The target is a GIY-YIG domain-containing protein from Pseudomonadota: MTKPWYLYLIECTDGSIYTGITVDVAARYLSHCQGRGARYTRAHPPRQLLGYECHPDRSSASRAEYRIKQLSPPAKRKYALNLTQTFESEVAASSESGEPCQP

The starting binder is a nanobody: QVQLVESGGGLVQAGGSLRLSCAASGSGSSIKIAGWYRQAPGKQRELVAAINSRGLAVYADSVKGRFTISRGNAKNTVYLQMNSLSVEDTAVYYCAANISGYGYLTVRPENYDYWGQGTQVTVSS

This is the structural model for those sequences.
């Protein structure tokens, strides 16, 4: 059974946006905040988690990560907001007919 | 205009449990993200746990597995269940929250708009 993967976006204190993928958004985000996440976020401390989206496998998440990394910071921020709203809509629909994708 | 009120603190023996509550008041207040912080005498305030509007929660390593942050059925309330308490958990515990912002999570104290006055937790051996 394939475990879901998540694309996530972190706003850093300098205004930059870090994009990554993980199987566990909470654990990964805290690791970034503690300076154990990535070289980039050690140099650019996280300010807040902006959003995340569910993918059925790592390949799907990686393809999305590549695409999202090409966006400007304002476009990444807008993307993250839309992800949260879309995720909430999908979870509501799935709850009526099946199991939702959850972070 | 929004006030956060902590309750549930007190004196407890080591190995015991406490449940802290944080309630937001004000017109139509609903907590979107919340965190519990603590400060022992002579130490810096530190994160205990944080939770977003969807229930995604993070925990400091020192409390993981012993403490649980949760949301109440009413969206103006957040809890911290503290089990297996030890003397090192003695501190003033603060609730922090934002009423706006959607789907975000932060562990930085500077990013929270509202703070409670704090409730003392004292663990005796």
């Amino acid at each position: 059974m394939t475990k879901p993967w998540y694309l996530y976006l972190i706003e850093c204190t300098d205004g930059s946006i870090y994009t990554g993928i993980t199987v566990d958004v909470a654990a990964r985000y805290l690791s970034h905040c503690q300076g154990r996440g990535a070289r980039y976020t050690r140099a650019h401390p996280p300010r807040q988690l902006l959003g995340y989206e569910c993918h059925p496998d790592r390949s799907s998440a990686s393809r999305a990560e590549y695409r999202i990394k090409q966006l400007s910071p304002p476009a990444k921020r807008k993307y993250a907001l839309n992800l949260t709203q879309t995720f909430e809509s999908e979870v509501a629909a799935s709850s009526e007919s099946g199991e939702p994708c959850q972070p | 205009q929004v006030q956060l009120v902590e309750s549930g603190g007190g004196l407890v023996q080591a190995g015991g449990s406490l449940r802290l509550s944080c309630a937001a008041s004000g017109s139509g207040s609903s907590i979107k993200i919340a965190g519990w912080y603590r400060q022992a005498p002579g130490k810096q305030r530190e994160l205990v746990a944080a939770i977003n509007s969807r229930g995604l929660a993070v925990y400091a390593d020192s409390v993981k597995g012993r403490f649980t942050i949760s949301r109440g059925n009413a969206k103006n309330t957040v809890y911290l269940q503290m089990n297996s308490l030890s003397v090192e958990d003695t501190a003033v515990y603060y609730c922090a929250a934002n009423i706006s912002g959607y789907g975000y999570l932060t562990v930085r104290p500077e990013n929270y708009d509202y703070w409670g006055q704090g409730t003392q937790v004292t663990v005796s051996s």

The site comprises a target strand (Arg47 to Tyr52) and two helical patches, one bearing Ala26, Tyr29 and Cys33, the other Leu81, Thr84, Phe87 and Glu88. The nanobody meets it with CDR2 and CDR3. Numbering is sequential along each chain, with no antibody scheme, and residues below are the binder's unless assigned to the target. All structures and binding effects here are predictions, not measurements. Each variant is built on and compared with the baseline, the best design so far.

## Variant 1

Scored against the target, p.Gly103Gln with p.Leu105Ile shows a predicted loss in affinity. In the starting CDR3, Gly103 grazes target Thr84, while Leu105 packs against and hydrogen-bonds through its backbone to target Tyr29 and Leu49. The variant has no reliable pose, so contacts cannot explain the loss.

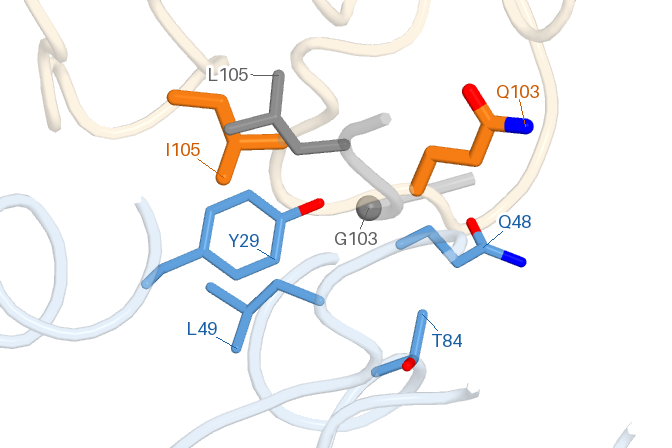
Swaps p.Leu105Ile and p.Gly103Gln, old side chains gray and new orange, with target Tyr29, Leu49 and Thr84 in blue. These views use one predicted model apiece and draw its polar contacts as dashes; the text counts only contacts that most of the models share.

## Variant 2

Following p.Leu105Tyr and p.Thr106Tyr, the binder is expected to bind less tightly. Leu105 and Thr106 hydrogen-bond to the target backbone at Leu49 and Arg47, respectively. Two rings may crowd this stretch, though there is no trustworthy pose to check.

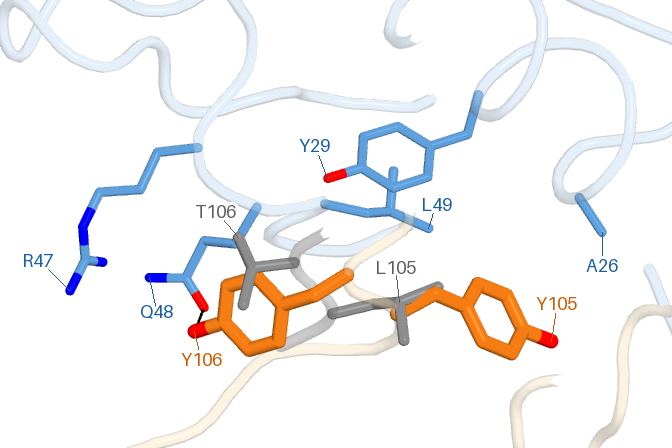
Swaps p.Leu105Tyr and p.Thr106Tyr with target Tyr29, Arg47 and Leu49.

## Variant 3

The p.Tyr59Glu, p.Tyr102Leu variant is predicted to gain substantial affinity and becomes the baseline. Position 59 only brushes target Leu30, before and after. Position 102 leaves target Thr84 and Glu88 for target Leu81. That hydrophobic leucine pairing plausibly helps, but neither swap is tested alone.

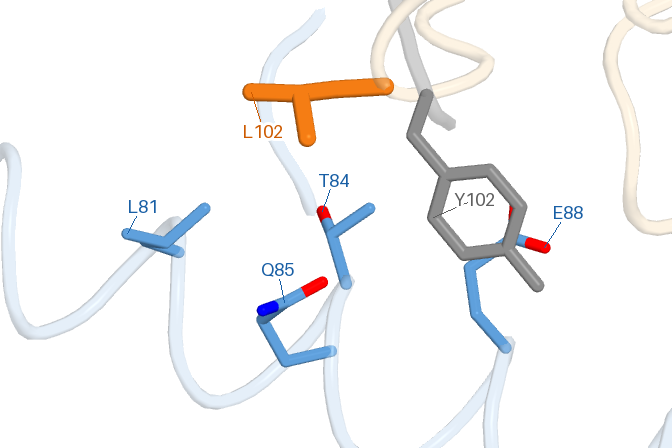
Swap p.Tyr102Leu with target Leu81, Thr84 and Glu88.

## Variant 4

Together, p.Arg54Tyr and p.Val58Leu give a computed gain in affinity, and both carry forward. In CDR2, Arg54 hydrogen-bonds to target Tyr52 and rests against it and target Phe87. Tyr54 gives up the bond but keeps both neighbours and adds target Thr84 and Glu88, suggesting that a ring fits well between strand and helix. Position 58 shifts from target Ala26 to Tyr29, and the binder's Ser53 now meets target Glu88.

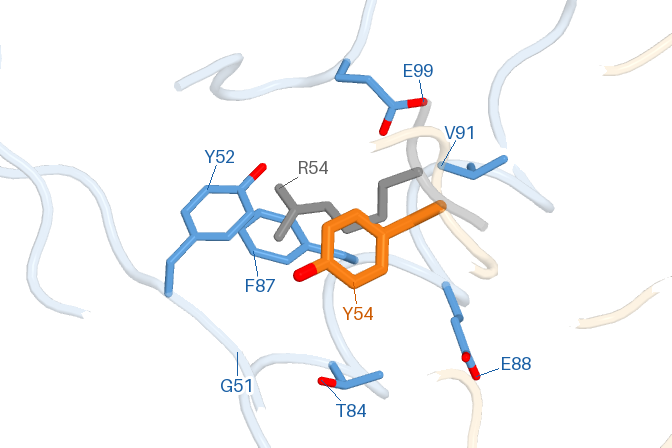
Swap p.Arg54Tyr with target Tyr52, Thr84, Phe87 and Glu88.

## Variant 5

With p.Leu56Phe and p.Asn111Thr, the binder is predicted to bind more tightly, making this the baseline. Leu56 contacts target Tyr52 and Pro103; Phe56 also reaches target Val25, Ala26 and Leu49. Leu58 moves from target Tyr29 to Ala26 and Leu30. Thr111 drops the hydrogen bond that Asn111 makes to the backbone of target Arg47, a cost that fuller hydrophobic packing may outweigh.

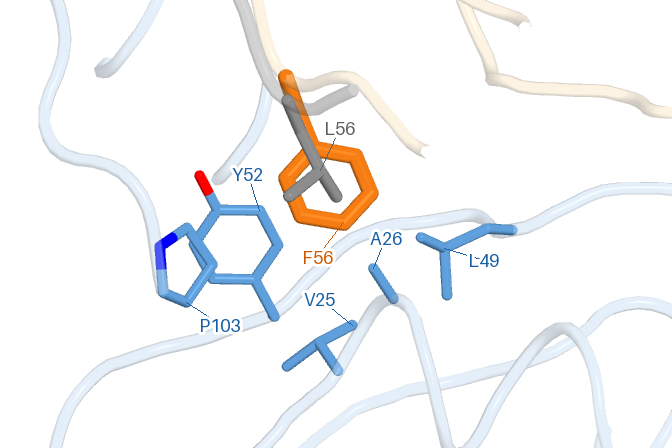
Swap p.Leu56Phe with target Val25, Ala26, Leu49, Tyr52 and Pro103.

## Variant 6

The p.Lys32His, p.Leu105Ile variant is predicted to lose considerable affinity. In CDR1, Lys32 skims target Glu88, whereas His32 has no lasting contact. Ile105 keeps the packing against target Tyr29 and the backbone bond to target Leu49. The contacts explain little, though weaker charge attraction or awkward beta-branching could contribute.

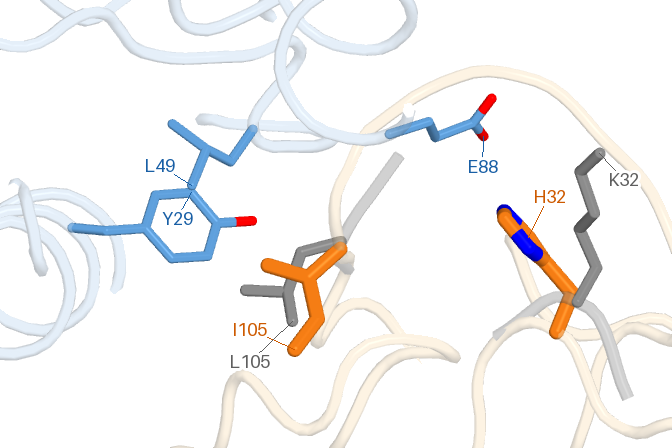
Swaps p.Leu105Ile and p.Lys32His with target Tyr29, Leu49 and Glu88.

## Variant 7

Pairing p.Leu102Phe with p.Tyr104Thr brings a large computed loss in affinity. Leu102 sits only loosely near target Leu81 in this baseline, and Phe102 packs against it. Tyr104 lies across target Gln48, Leu50 and Thr84; Thr104 hydrogen-bonds to the first and keeps the second but loses the third. The new bond may be a poor exchange for the ring's reach.

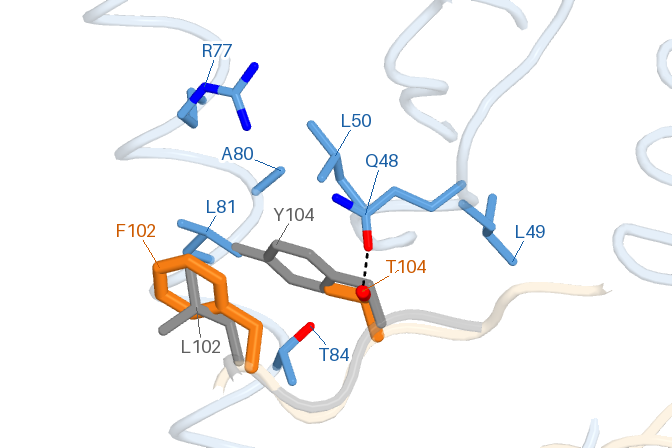
Swaps p.Tyr104Thr and p.Leu102Phe with target Gln48, Leu50, Leu81 and Thr84.

## Variant 8

After p.Phe56Val and p.Val107Lys, binding is expected to be much weaker, and no dependable pose emerges. Valine is probably too short for the patch under Phe56, and lysine brings a charge to where Val107 nestles against target Tyr29 and Cys33.

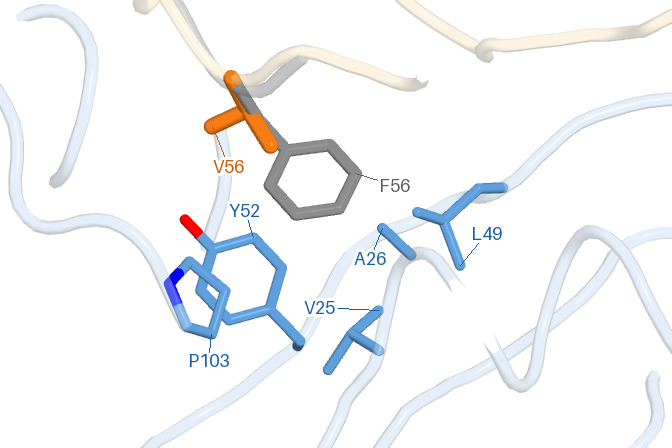
Swap p.Phe56Val, laid onto the baseline pose, with target Val25, Ala26, Leu49 and Tyr52.

## Variant 9

The p.Tyr54Ser, p.Tyr104Phe variant loses much of its predicted affinity. Ser54 touches target Phe87 and Val91 but releases target Tyr52, Thr84 and Glu88. Phe104 leaves target Gln48 and Thr84 to lie along target Leu49 to Tyr52, gaining a backbone hydrogen bond, while Leu105 loses target Tyr29. A residue can gain contacts while the design gets worse.

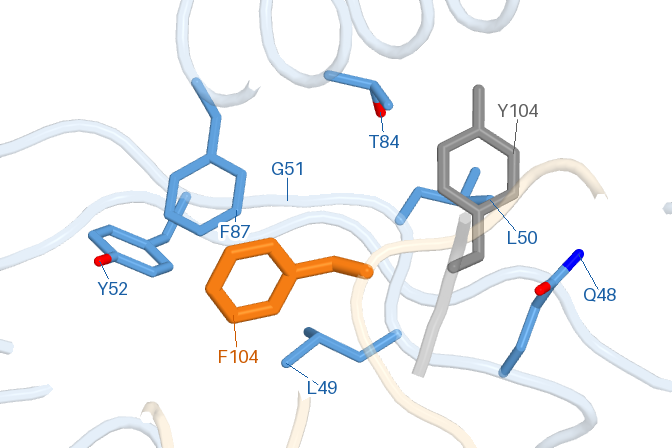
Swap p.Tyr104Phe with target Gln48, Leu49, Leu50 and Tyr52.

## Variant 10

For p.Tyr54Arg with p.Arg108Tyr, the prediction is a steep loss in affinity. Arg54 forms a salt bridge with target Glu88 but abandons target Tyr52 and Phe87. Tyr108 keeps the bond to the backbone of target Pro46 and trades target Thr13 for Cys33. Charge pairing may not replace aromatic packing, although either swap could be responsible.

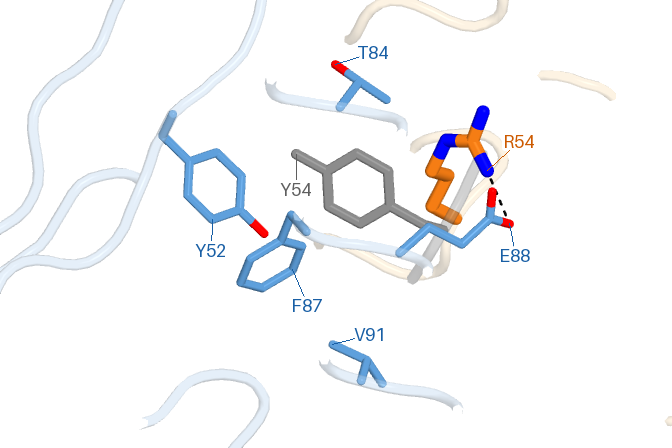
Swap p.Tyr54Arg with target Tyr52, Phe87 and Glu88.

## Variant 11

Following p.Tyr54Ile and p.Tyr104Trp, the binder is modelled as binding far less tightly. Ile54 loses target Tyr52 and Thr84. Trp104 spreads over both and hydrogen-bonds to target Leu49, Leu50 and Thr84, but Leu105 again comes off target Tyr29. The bigger ring may settle at its neighbours' expense.

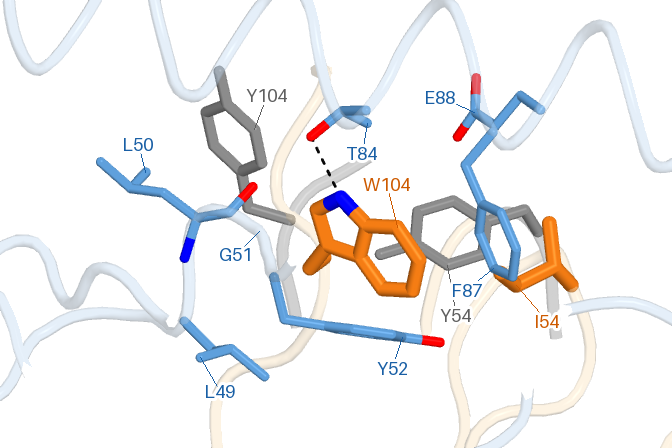
Swaps p.Tyr104Trp and p.Tyr54Ile with target Leu49, Leu50, Tyr52 and Thr84.

## Variant 12

The p.Tyr104Leu, p.Thr106Glu variant is expected to lose affinity heavily and cannot be placed with confidence. Leucine removes the ring lying on target Leu50, and glutamate lacks the hydroxyl with which Thr106 presumably bonds to the backbone of target Arg47.

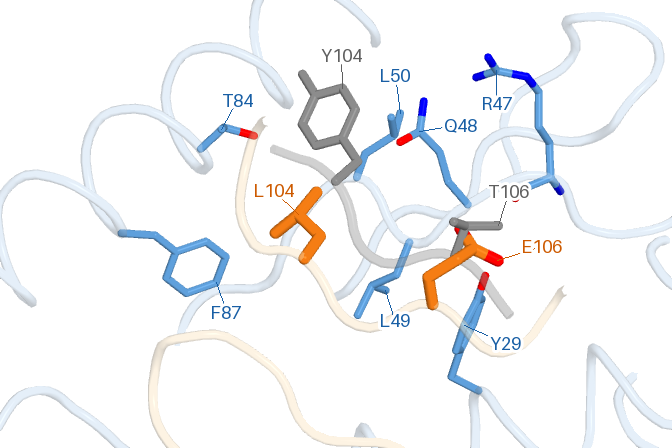
Swaps p.Tyr104Leu and p.Thr106Glu with target Arg47, Gln48 and Leu50.

## Variant 13

Combining p.Phe56Leu and p.Tyr104Val gives a large predicted drop in affinity. Leu56 no longer reaches target Leu49. Val104 leaves target Gln48 and contacts target Leu49, Leu50, Tyr52 and Thr84, while Tyr54 loses the last two. This suggests that CDR2 and CDR3 compete for that surface.

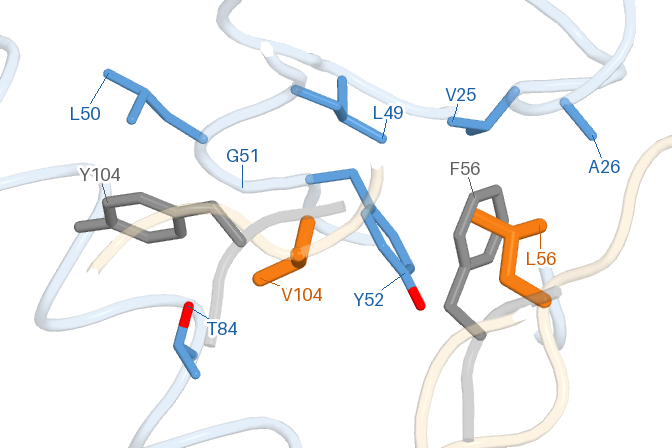
Swaps p.Tyr104Val and p.Phe56Leu with target Leu49, Leu50, Tyr52 and Thr84.

## Variant 14

With p.Tyr104Lys and p.Val107Ile, the binder is predicted to hold much more weakly. Lys104 retains target Gln48 and Leu50 and hydrogen-bonds to target Leu50 and Thr84. Ile107 keeps target Cys33 but loses target Tyr29. The added bonds may not repay the cost of partly burying a charge.

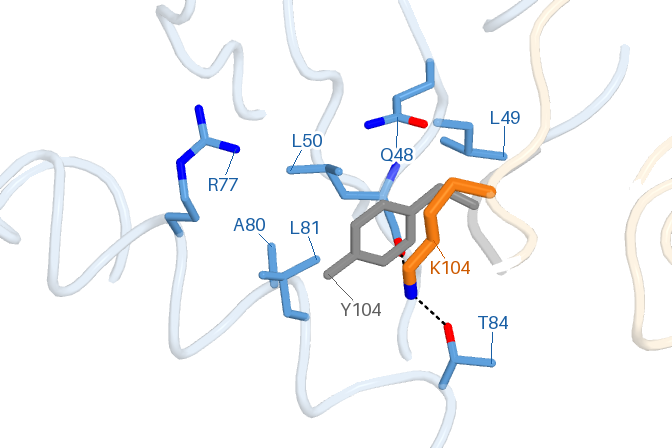
Swap p.Tyr104Lys with target Gln48, Leu50 and Thr84.

## Variant 15

The p.Tyr54Arg, p.Phe56Leu variant falls sharply in computed affinity. Both swaps restore starting residues. Arg54 finds a salt bridge with target Glu99 but leaves target Tyr52, Thr84 and Glu88, and Leu56 loses target Leu49. This supports the value of the two CDR2 rings as a pair.

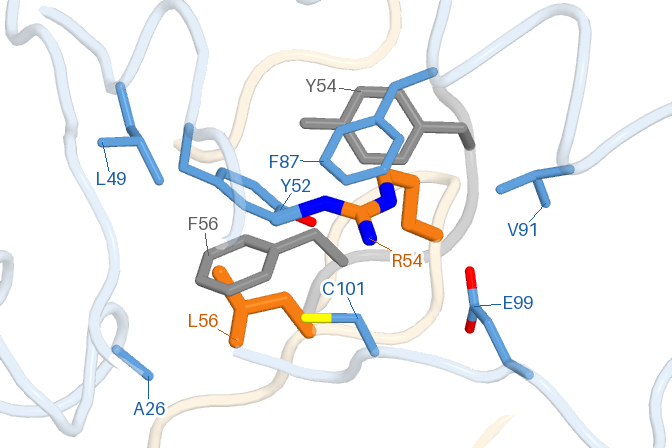
Swaps p.Tyr54Arg and p.Phe56Leu with target Leu49, Tyr52, Phe87 and Glu99.

## Variant 16

Scored against the target, p.Gly55Val with p.Leu102Val shows a large predicted loss in affinity. Gly55 has no stable contact, whereas Val55 meets target Ser97. Val102 drifts from the target helix to graze target Gln48. Tyr54 loses target Tyr52 and Thr84, so glycine may permit a loop shape that seats that ring.

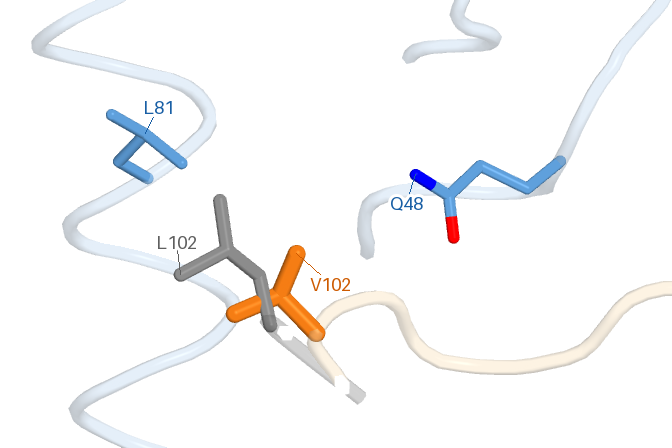
Swap p.Leu102Val with target Gln48 and Leu81.

## Variant 17

After p.Glu59Met and p.Thr106Asp, binding is expected to weaken greatly, with no convincing pose. Glu59 is marginal, near target Leu30, while Thr106 bonds to the backbone of target Arg47. Every variant replacing Thr106 lacks a reliable pose, which implicates that position without isolating it.

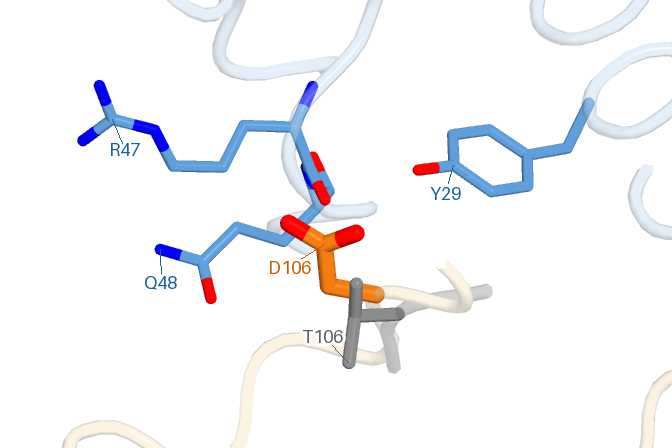
Swap p.Thr106Asp, laid onto the baseline pose, with target Tyr29, Arg47 and Gln48.

## What the target wants

The best design is variant 5, predicted to bind far more tightly than the start: QVQLVESGGGLVQAGGSLRLSCAASGSGSSIKIAGWYRQAPGKQRELVAAINSYGFALEADSVKGRFTISRGNAKNTVYLQMNSLSVEDTAVYYCAANISGLGYLTVRPETYDYWGQGTQVTVSS

It carries p.Arg54Tyr, p.Leu56Phe, p.Val58Leu, p.Tyr59Glu, p.Tyr102Leu and p.Asn111Thr.

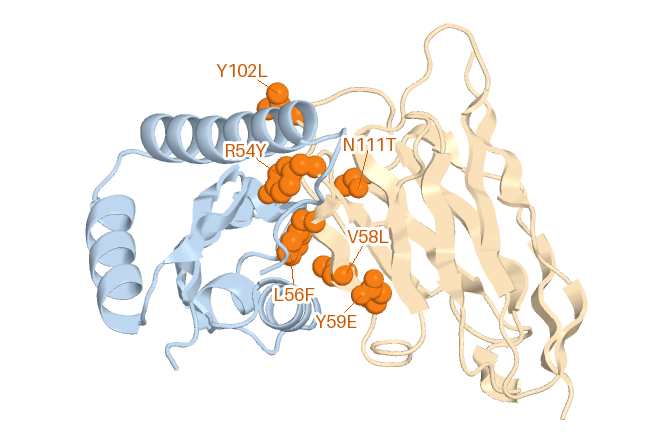
The final complex, target pale blue and binder pale orange, with side chains that differ from the start as orange spheres.

In CDR2, the predictions favor aromatic and hydrophobic packing: Tyr54 between target Tyr52 and the helix bearing target Phe87, Phe56 on the patch around target Val25 and Leu49, and Leu58 on target Ala26 and Leu30. Polar support comes from Ser53, hydrogen-bonded to target Glu88, and framework Lys64, salt-bridged to target Asp24.

In CDR3, they favor leucine at 102, Tyr104 across target Gln48, Leu50 and Thr84, and aliphatic Leu105 and Val107 against target Tyr29. Leu105, Thr106 and Arg108 fasten the loop to the target backbone at Leu49, Arg47 and Pro46, with a small hydroxyl side chain preferred at 106.

Because the swaps come in pairs, each single-position preference is an inference. Still, the predictions argue against replacing Tyr104, even with another aromatic, removing the rings at 54 and 56, putting bulk or an acid at 106, or buying new hydrogen bonds and salt bridges at the cost of existing packing.